A binder for this putative adenylate kinase from Archaea faces a mixed chemical problem. The site combines helices and loops, with greasy side chains lying among charged ones, so a partner has to cover the first kind without leaving the second buried and unpaired.

The target sequence: MKVAITGTPGTGKSSVCEILKERYNIIHLNQLIDEKKLYTGIDSKRNALNVDIDALVDYVKHVPIKGTTIFEGHLAHHLPVDTVIVLRASPSKLRKRLASKGFGALKIQENVEAEALDVILVEAVEMNDRVHEIDTSERSIEEVAKCVIEIIEGTDKYKPGSLDWSEEVFR

The starting binder, an 84-residue miniprotein: SLKSIERKIDLLIEVLAEYADLIENAENDEELKGIKYYNFNDDSPFGVSDEEAIQRYYRLERVLPYYLEEFEKEKKKEKKKKKK

Predicted complex (target, then binder):
Amino acid sequence: MKVAITGTPGTGKSSVCEILKERYNIIHLNQLIDEKKLYTGIDSKRNALNVDIDALVDYVKHVPIKGTTIFEGHLAHHLPVDTVIVLRASPSKLRKRLASKGFGALKIQENVEAEALDVILVEAVEMNDRVHEIDTSERSIEEVAKCVIEIIEGTDKYKPGSLDWSEEVFR
Amino acid sequence: SLKSIERKIDLLIEVLAEYADLIENAENDEELKGIKYYNFNDDSPFGVSDEEAIQRYYRLERVLPYYLEEFEKEKKKEKKKKKK
Repeated sequence: MKVAITGTPGTGKSSVCEILKERYNIIHLNQLIDEKKLYTGIDSKRNALNVDIDALVDYVKHVPIKGTTIFEGHLAHHLPVDTVIVLRASPSKLRKRLASKGFGALKIQENVEAEALDVILVEAVEMNDRVHEIDTSERSIEEVAKCVIEIIEGTDKYKPGSLDWSEEVFR
Repeated sequence: SLKSIERKIDLLIEVLAEYADLIENAENDEELKGIKYYNFNDDSPFGVSDEEAIQRYYRLERVLPYYLEEFEKEKKKEKKKKKK
């Protein structure tokens, strides 16, 4: 079974996967893309990689699977997976989490806007029929990990489309 | 609701408009021309490059058709509720 864990930066993707690695195989997409050189170009002036989405998808199609494998990253929902899990966080929680990680004000605002505009959720539902949504705003990392396990085991509790941050951001 | 969808469309248009000069300049700049892929480094807390901003623009631009369609769907639902 192939599972994608995606979400806006600051929603806790990597932290949740640290708990889940005792139970499932974890593939961190940032590491995979760098190690397998799954990019079409390098912007050396900006130290950035242009990800080759088609090459990444092809790699994931042919990767050997041992039990349940979780692909983690903010592009994970682009992969040919059986289930997509989108981590969400309220704008106020996201600001605090990103600030504590040392993000600059402009980058924090851009990620908060992306979260309020449901960018990753919209992308996920357009690309996969099996999408789940977990609100991490008031859940511990351990509680979020339990929600992920429930989804993998077949729960329908976490249907997408229940969260609306629009009033919090557009004041 | 229609109000929520409308607020998201309005914000999206406003945010996209902030990139207008950047996108126009990028189309005329050989170093920035054709940047449309996502940049993969969530772990960097430092500033926003022109490349990241361009990729962000195209990601946001693809969301607009989705909300326009959702607005029309919700508009039809509200008309059906009023008719009964």

All structures and binding outcomes here are computed, not measured. Mutations are always in the binder, and each design is compared with the parent sequence, the best one so far.

In the binder, L11 on the first helix packs against target L117 and F170, L32 on the second has no steady contact, and E51 on the third sits near the like-charged target D43. How does L11T+L32K+E51S stack up against the parent sequence in predicted binding? Behind it. T11 keeps both neighbors and S51 grazes target R46, but the binder shifts, losing salt bridges to target E167 and K13. Threonine may suit the greasy patch less well, though the mutations cannot be separated.

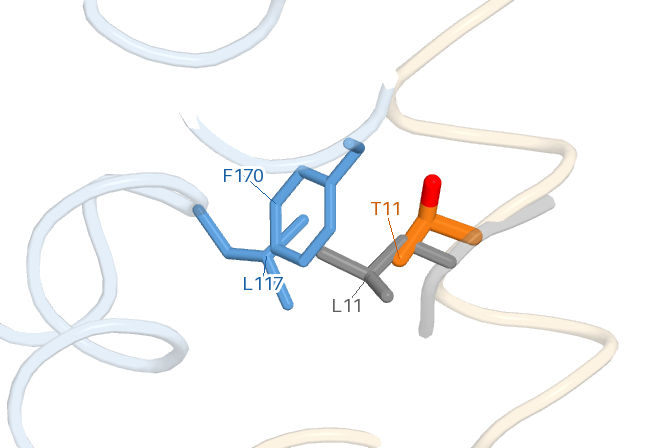
L11T beside target L117 and F170, with the old side chain gray, the new one orange and target residues blue. Here and below, any dashes link polar atoms that lie close in one sampled model; the discussion ignores those that don't recur across predictions.

Binder R59, on the third helix, packs against target V119 and forms a salt bridge with E123. Is R59S predicted to be a help, a hindrance or neither? A hindrance. Serine still hydrogen-bonds to E123, but probably cannot replace arginine's charge and long, packable stem.

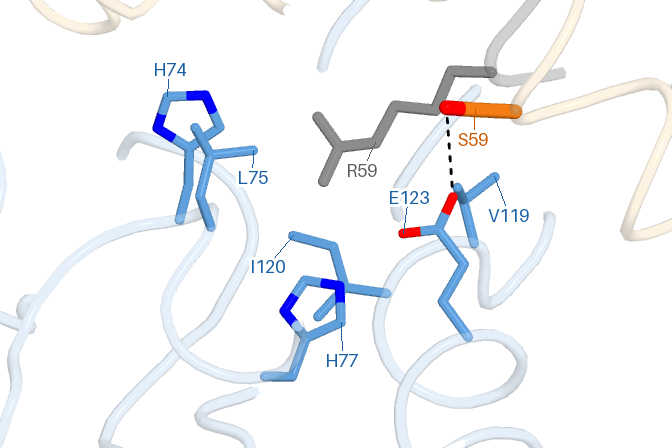
R59S with target V119, I120 and E123.

A turn away, binder R56 pairs with target E110 and E113 and hydrogen-bonds to the E110 backbone. What happens to modelled binding with R56A? It deteriorates. Alanine hardly reaches E110, and the binder's loop loses bonds to target K13 and K107. This acidic stretch seems to want a positive partner.

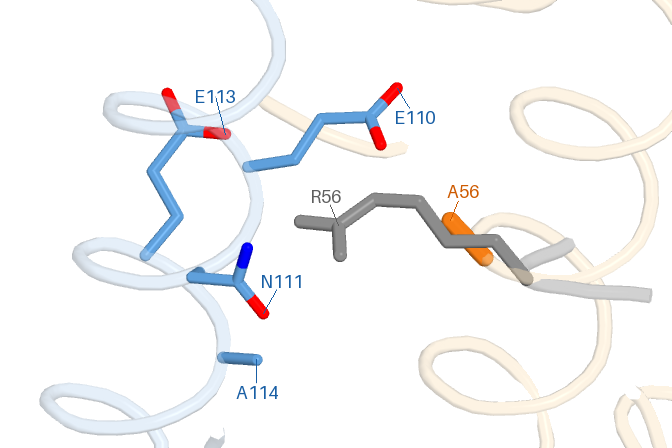
R56A with target E110, N111, E113 and A114.

Binder S4, on the first helix, hydrogen-bonds to target D164; in the loop, S44 makes a backbone hydrogen bond to target K107 and V48 rests on E110. How does predicted binding shift, if at all, with S4M+S44N+V48P? Upward, and this becomes the parent sequence. M4 packs against D164, N44 keeps the backbone bond, and P48 covers target L106 as well as E110. Proline may also steady the loop, but no single mutation can claim the gain.

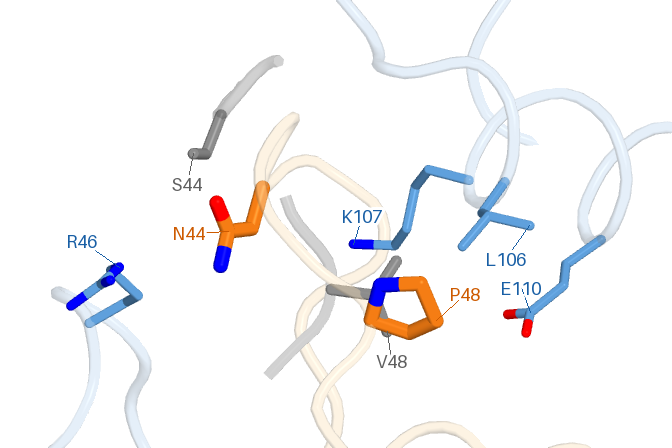
S44N and V48P with target L106, K107 and E110.

Binder M4 now rests on target D164, R7 pairs with D164 and E167, and Y67, on the third helix, hydrogen-bonds to target D118 and the L117 backbone. Where is M4N+R7Y+Y67I expected to stand against the parent sequence? Far behind it. No reliable binding arrangement emerges. Removing both a positive charge and a hydrogen-bonding hydroxyl from this acidic area is a plausible cause.

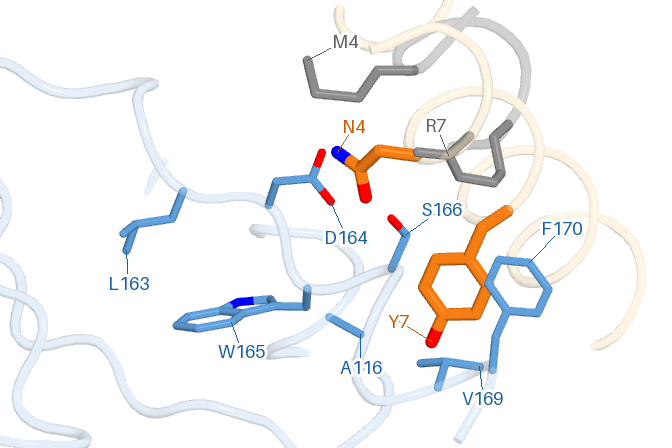
R7Y and M4N with target D164, S166 and F170.

Binder V63, on the third helix, packs against target V119 and V122. What is the computed verdict on V63T: help, hindrance or neither? Neither, really, so the parent sequence stays. Threonine retains V122 but not V119, while small gains and losses appear elsewhere. Its valine-like shape probably makes it tolerable.

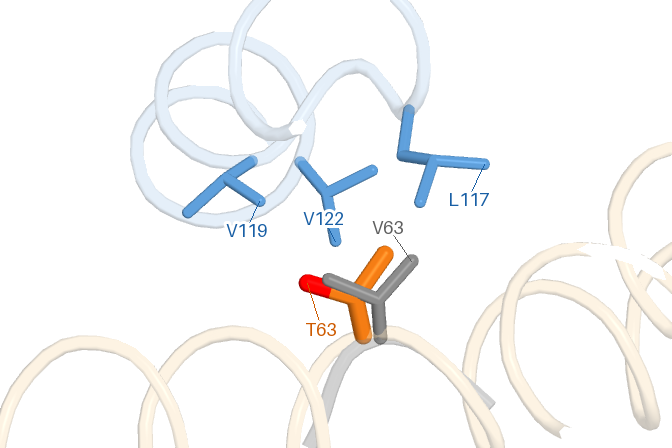
V63T with target L117, V119 and V122.

In the binder's loop, Y38 makes a backbone-to-backbone hydrogen bond with target V51. What does Y38A do to predicted binding? It improves it, and the mutation joins the parent sequence. A38 only brushes target N50, but binder N39 takes over the V51 bond, adds a backbone bond to N50 and packs against I53. Shedding the ring apparently lets the loop settle differently.

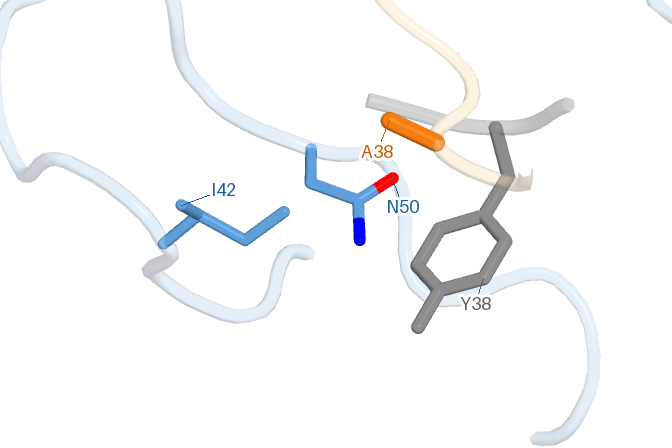
Y38A near target I42 and N50, with the old binder laid onto the new pose.

On the binder's first helix, L12 packs against target L117 and Y19 grazes E110; on the third, E52 pairs with target K107. Which way, if any, does modelled binding move with L12V+Y19Q+E52K? Sharply downward. V12 still meets L117, but Q19 has no steady partner, the K107 salt bridge disappears and the binder shifts. Placing lysine near lysine is a likely contributor.

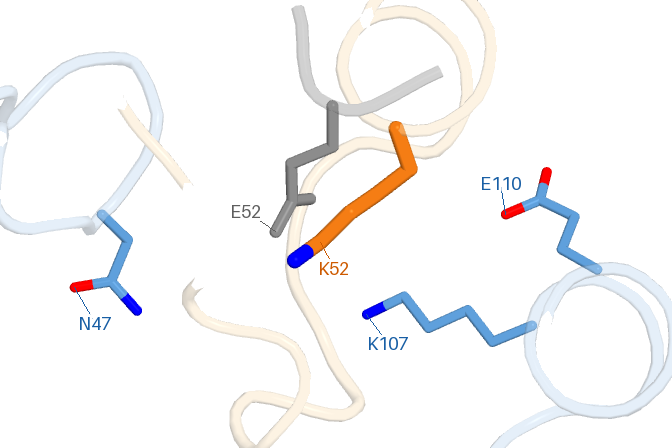
E52K with target N47, K107 and E110.

Binder V15, on the first helix, lies against target E113 and L117. How does V15F compare with the parent sequence in predicted binding? It falls behind. The ring reaches target V169 and F170 too, yet binder K8 loses its hold on L163 and D164. The extra bulk may disturb how the helix sits, so more contact need not be better.

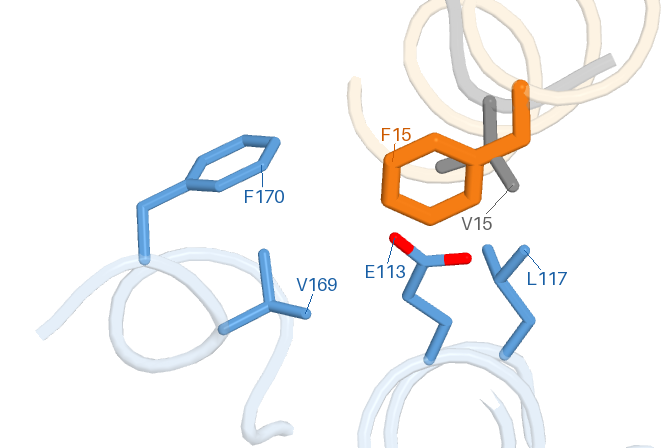
V15F with target E113, L117, V169 and F170.

Alongside that same V15, consider binder F40, which packs against the target loop at A48, L49 and N50, and the terminal K84, which has no steady contact. Should V15F+F40V+K84Q help, hinder or do neither in the model? It hinders greatly. F15 makes the same contacts as in the previous design, V40 only skims the target loop, and Q84 stays free. Since V15F alone costs less, losing the ring at position 40 probably adds to the damage.

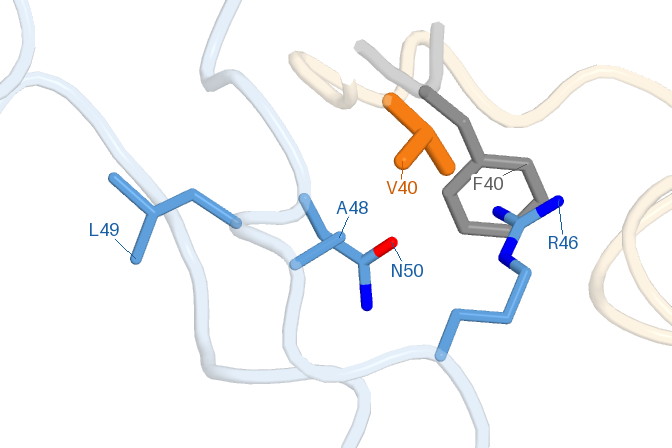
F40V with target R46, A48, L49 and N50.

Binder S49, just before the third helix, has no steady partner in the parent sequence. What becomes of predicted binding with S49T? It deteriorates. Threonine packs against target R46, and binder D42 gains a salt bridge to K13, but N39 loses target N50, V51 and I53. The added methyl group may nudge the loop out of a better position.

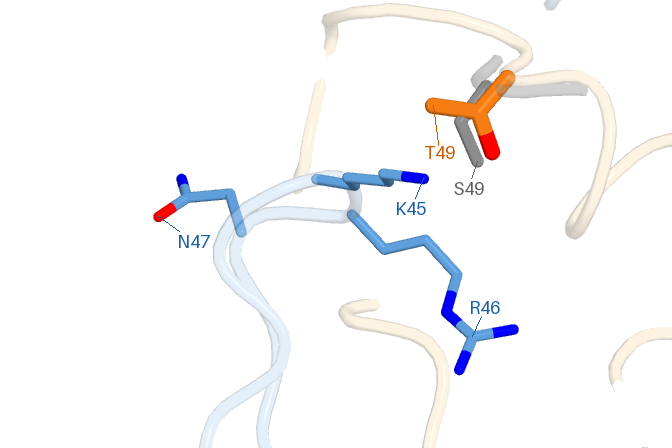
S49T with target K45, R46 and N47.

On the binder's first helix, K8 pairs with target D118 and hydrogen-bonds to the L163 backbone, while E14 grazes F170; loop residue D43 touches target P9 and H74 and hydrogen-bonds to N30. Does computed binding shift with K8R+E14Q+D43N? It drops steeply. R8 keeps lysine's contacts and adds a salt bridge to D164, but Q14 and N43 have no steady partners, the binder moves and N39 lets go. The loop's lost contacts make D43N a suspect, though an unproven one.

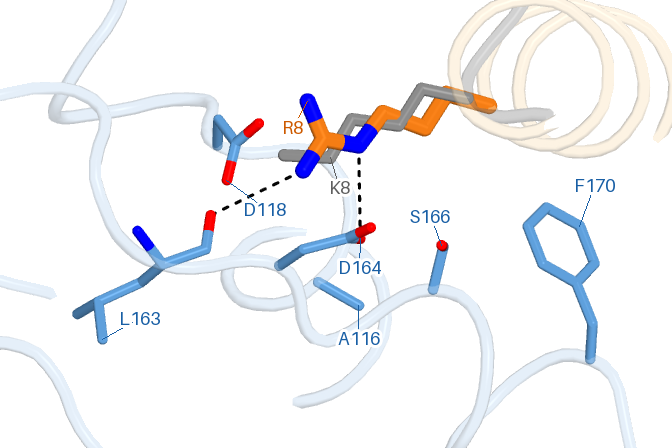
K8R with target D118, L163 and D164.

Besides K8, with its salt bridge to target D118, the binder has E18 near the like-charged target E113, and V63 against target V119 and V122. How does K8L+E18Q+V63Q fare against the parent sequence in the prediction? Far behind it. The model cannot place the binder with confidence. Leucine among acids and glutamine against valines both look mismatched, perhaps outweighing any relief of repulsion at position 18.

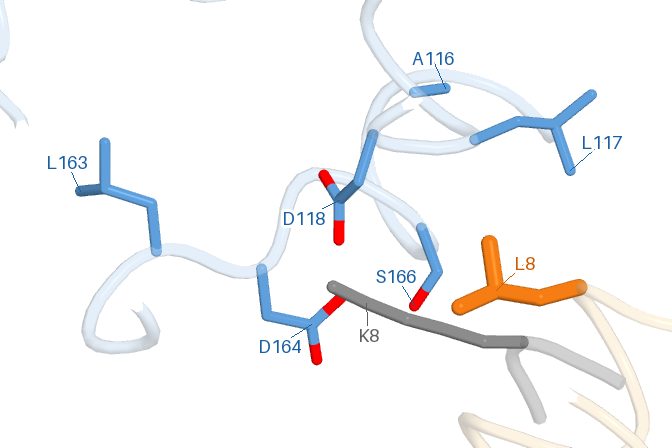
K8L with target L117, D118 and D164.

Binder E52 forms its salt bridge with target K107. Is E52D a predicted help, a hindrance or neither? A large hindrance. Aspartate still pairs with K107 and adds target R46, but it also lies near the like-charged E110, and the binder shifts, breaking N39's backbone bonds. Charge alone seems insufficient here; glutamate's extra reach probably matters.

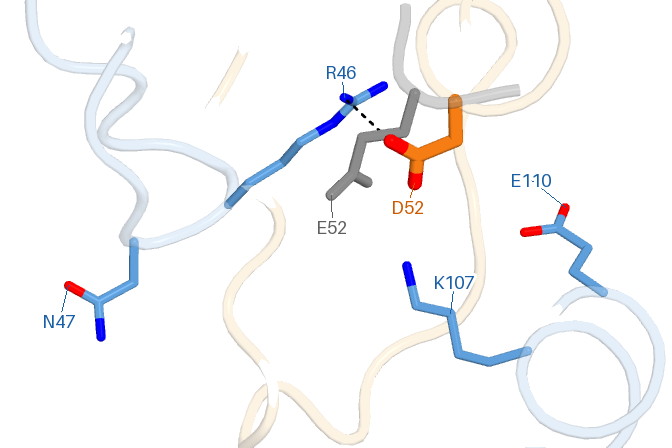
E52D with target R46, K107 and E110.

Binder K8 pairs with target D118, P48 packs against target L106, K107 and E110, and R59 pairs with target E123. What happens to expected binding when the binder carries K8N+P48H+R59N? It deteriorates badly. N8 and N59 scarcely reach the target, H48 has no steady contact, and the binder repositions. As with R59S, a short neutral residue seems a poor substitute for arginine, though all three mutations may contribute.

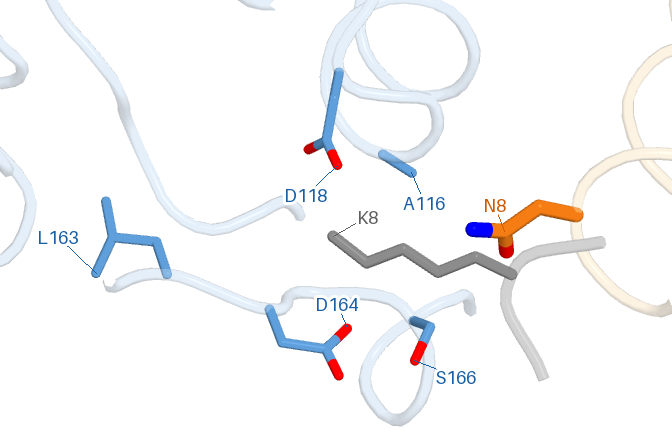
K8N with target D118, L163 and D164.

Binder F40 rests on target A48, L49 and N50. How, if at all, does F40H shift predicted binding? Downward. Histidine keeps A48 and hydrogen-bonds to target R46, but leaves L49 and N50. Taken with the F40V design, this suggests that the spot prefers a large, nonpolar ring.

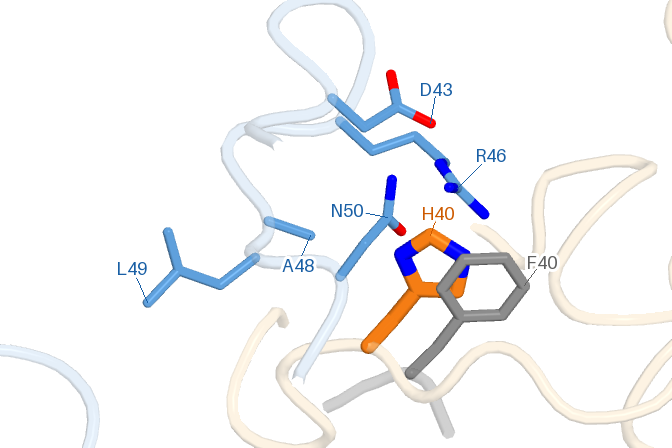
F40H with target R46, A48, L49 and N50.

The best design overall carries S4M+Y38A+S44N+V48P. It is predicted to bind far better than the starting binder, with a confidently modelled interface.

Its sequence: SLKMIERKIDLLIEVLAEYADLIENAENDEELKGIKYANFNDDNPFGPSDEEAIQRYYRLERVLPYYLEEFEKEKKKEKKKKKK

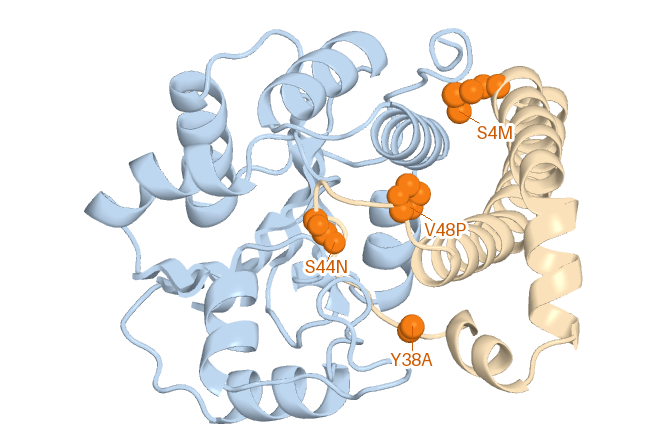
The whole final complex, with the target pale blue, the binder pale orange and side chains that differ from the start as orange spheres.

The predictions favor a binder whose charged side chains reach their opposites: arginine at 56 for the area around target E110, arginine at 59 for E123, and glutamate rather than aspartate at 52 for K107. Binder R7, K8 and Y67 serve the acidic region of target D118, D164 and E167, although they are only tested in combinations. Between these polar sites, binder L11, L12, V15 and V63 cover target L117, F170, V119 and V122, with threonine tolerated at 63 and phenylalanine disfavored at 15.

In the loop, the predictions favor alanine at 38, phenylalanine at 40 and serine at 49, with the N39 backbone lying against target N50 and V51. M4, N44 and P48 are favored as a set. The things to avoid are shortening the charged side chains, giving up the nonpolar ring at 40, and adding bulk that wins a local contact while unsettling the loop or first helix.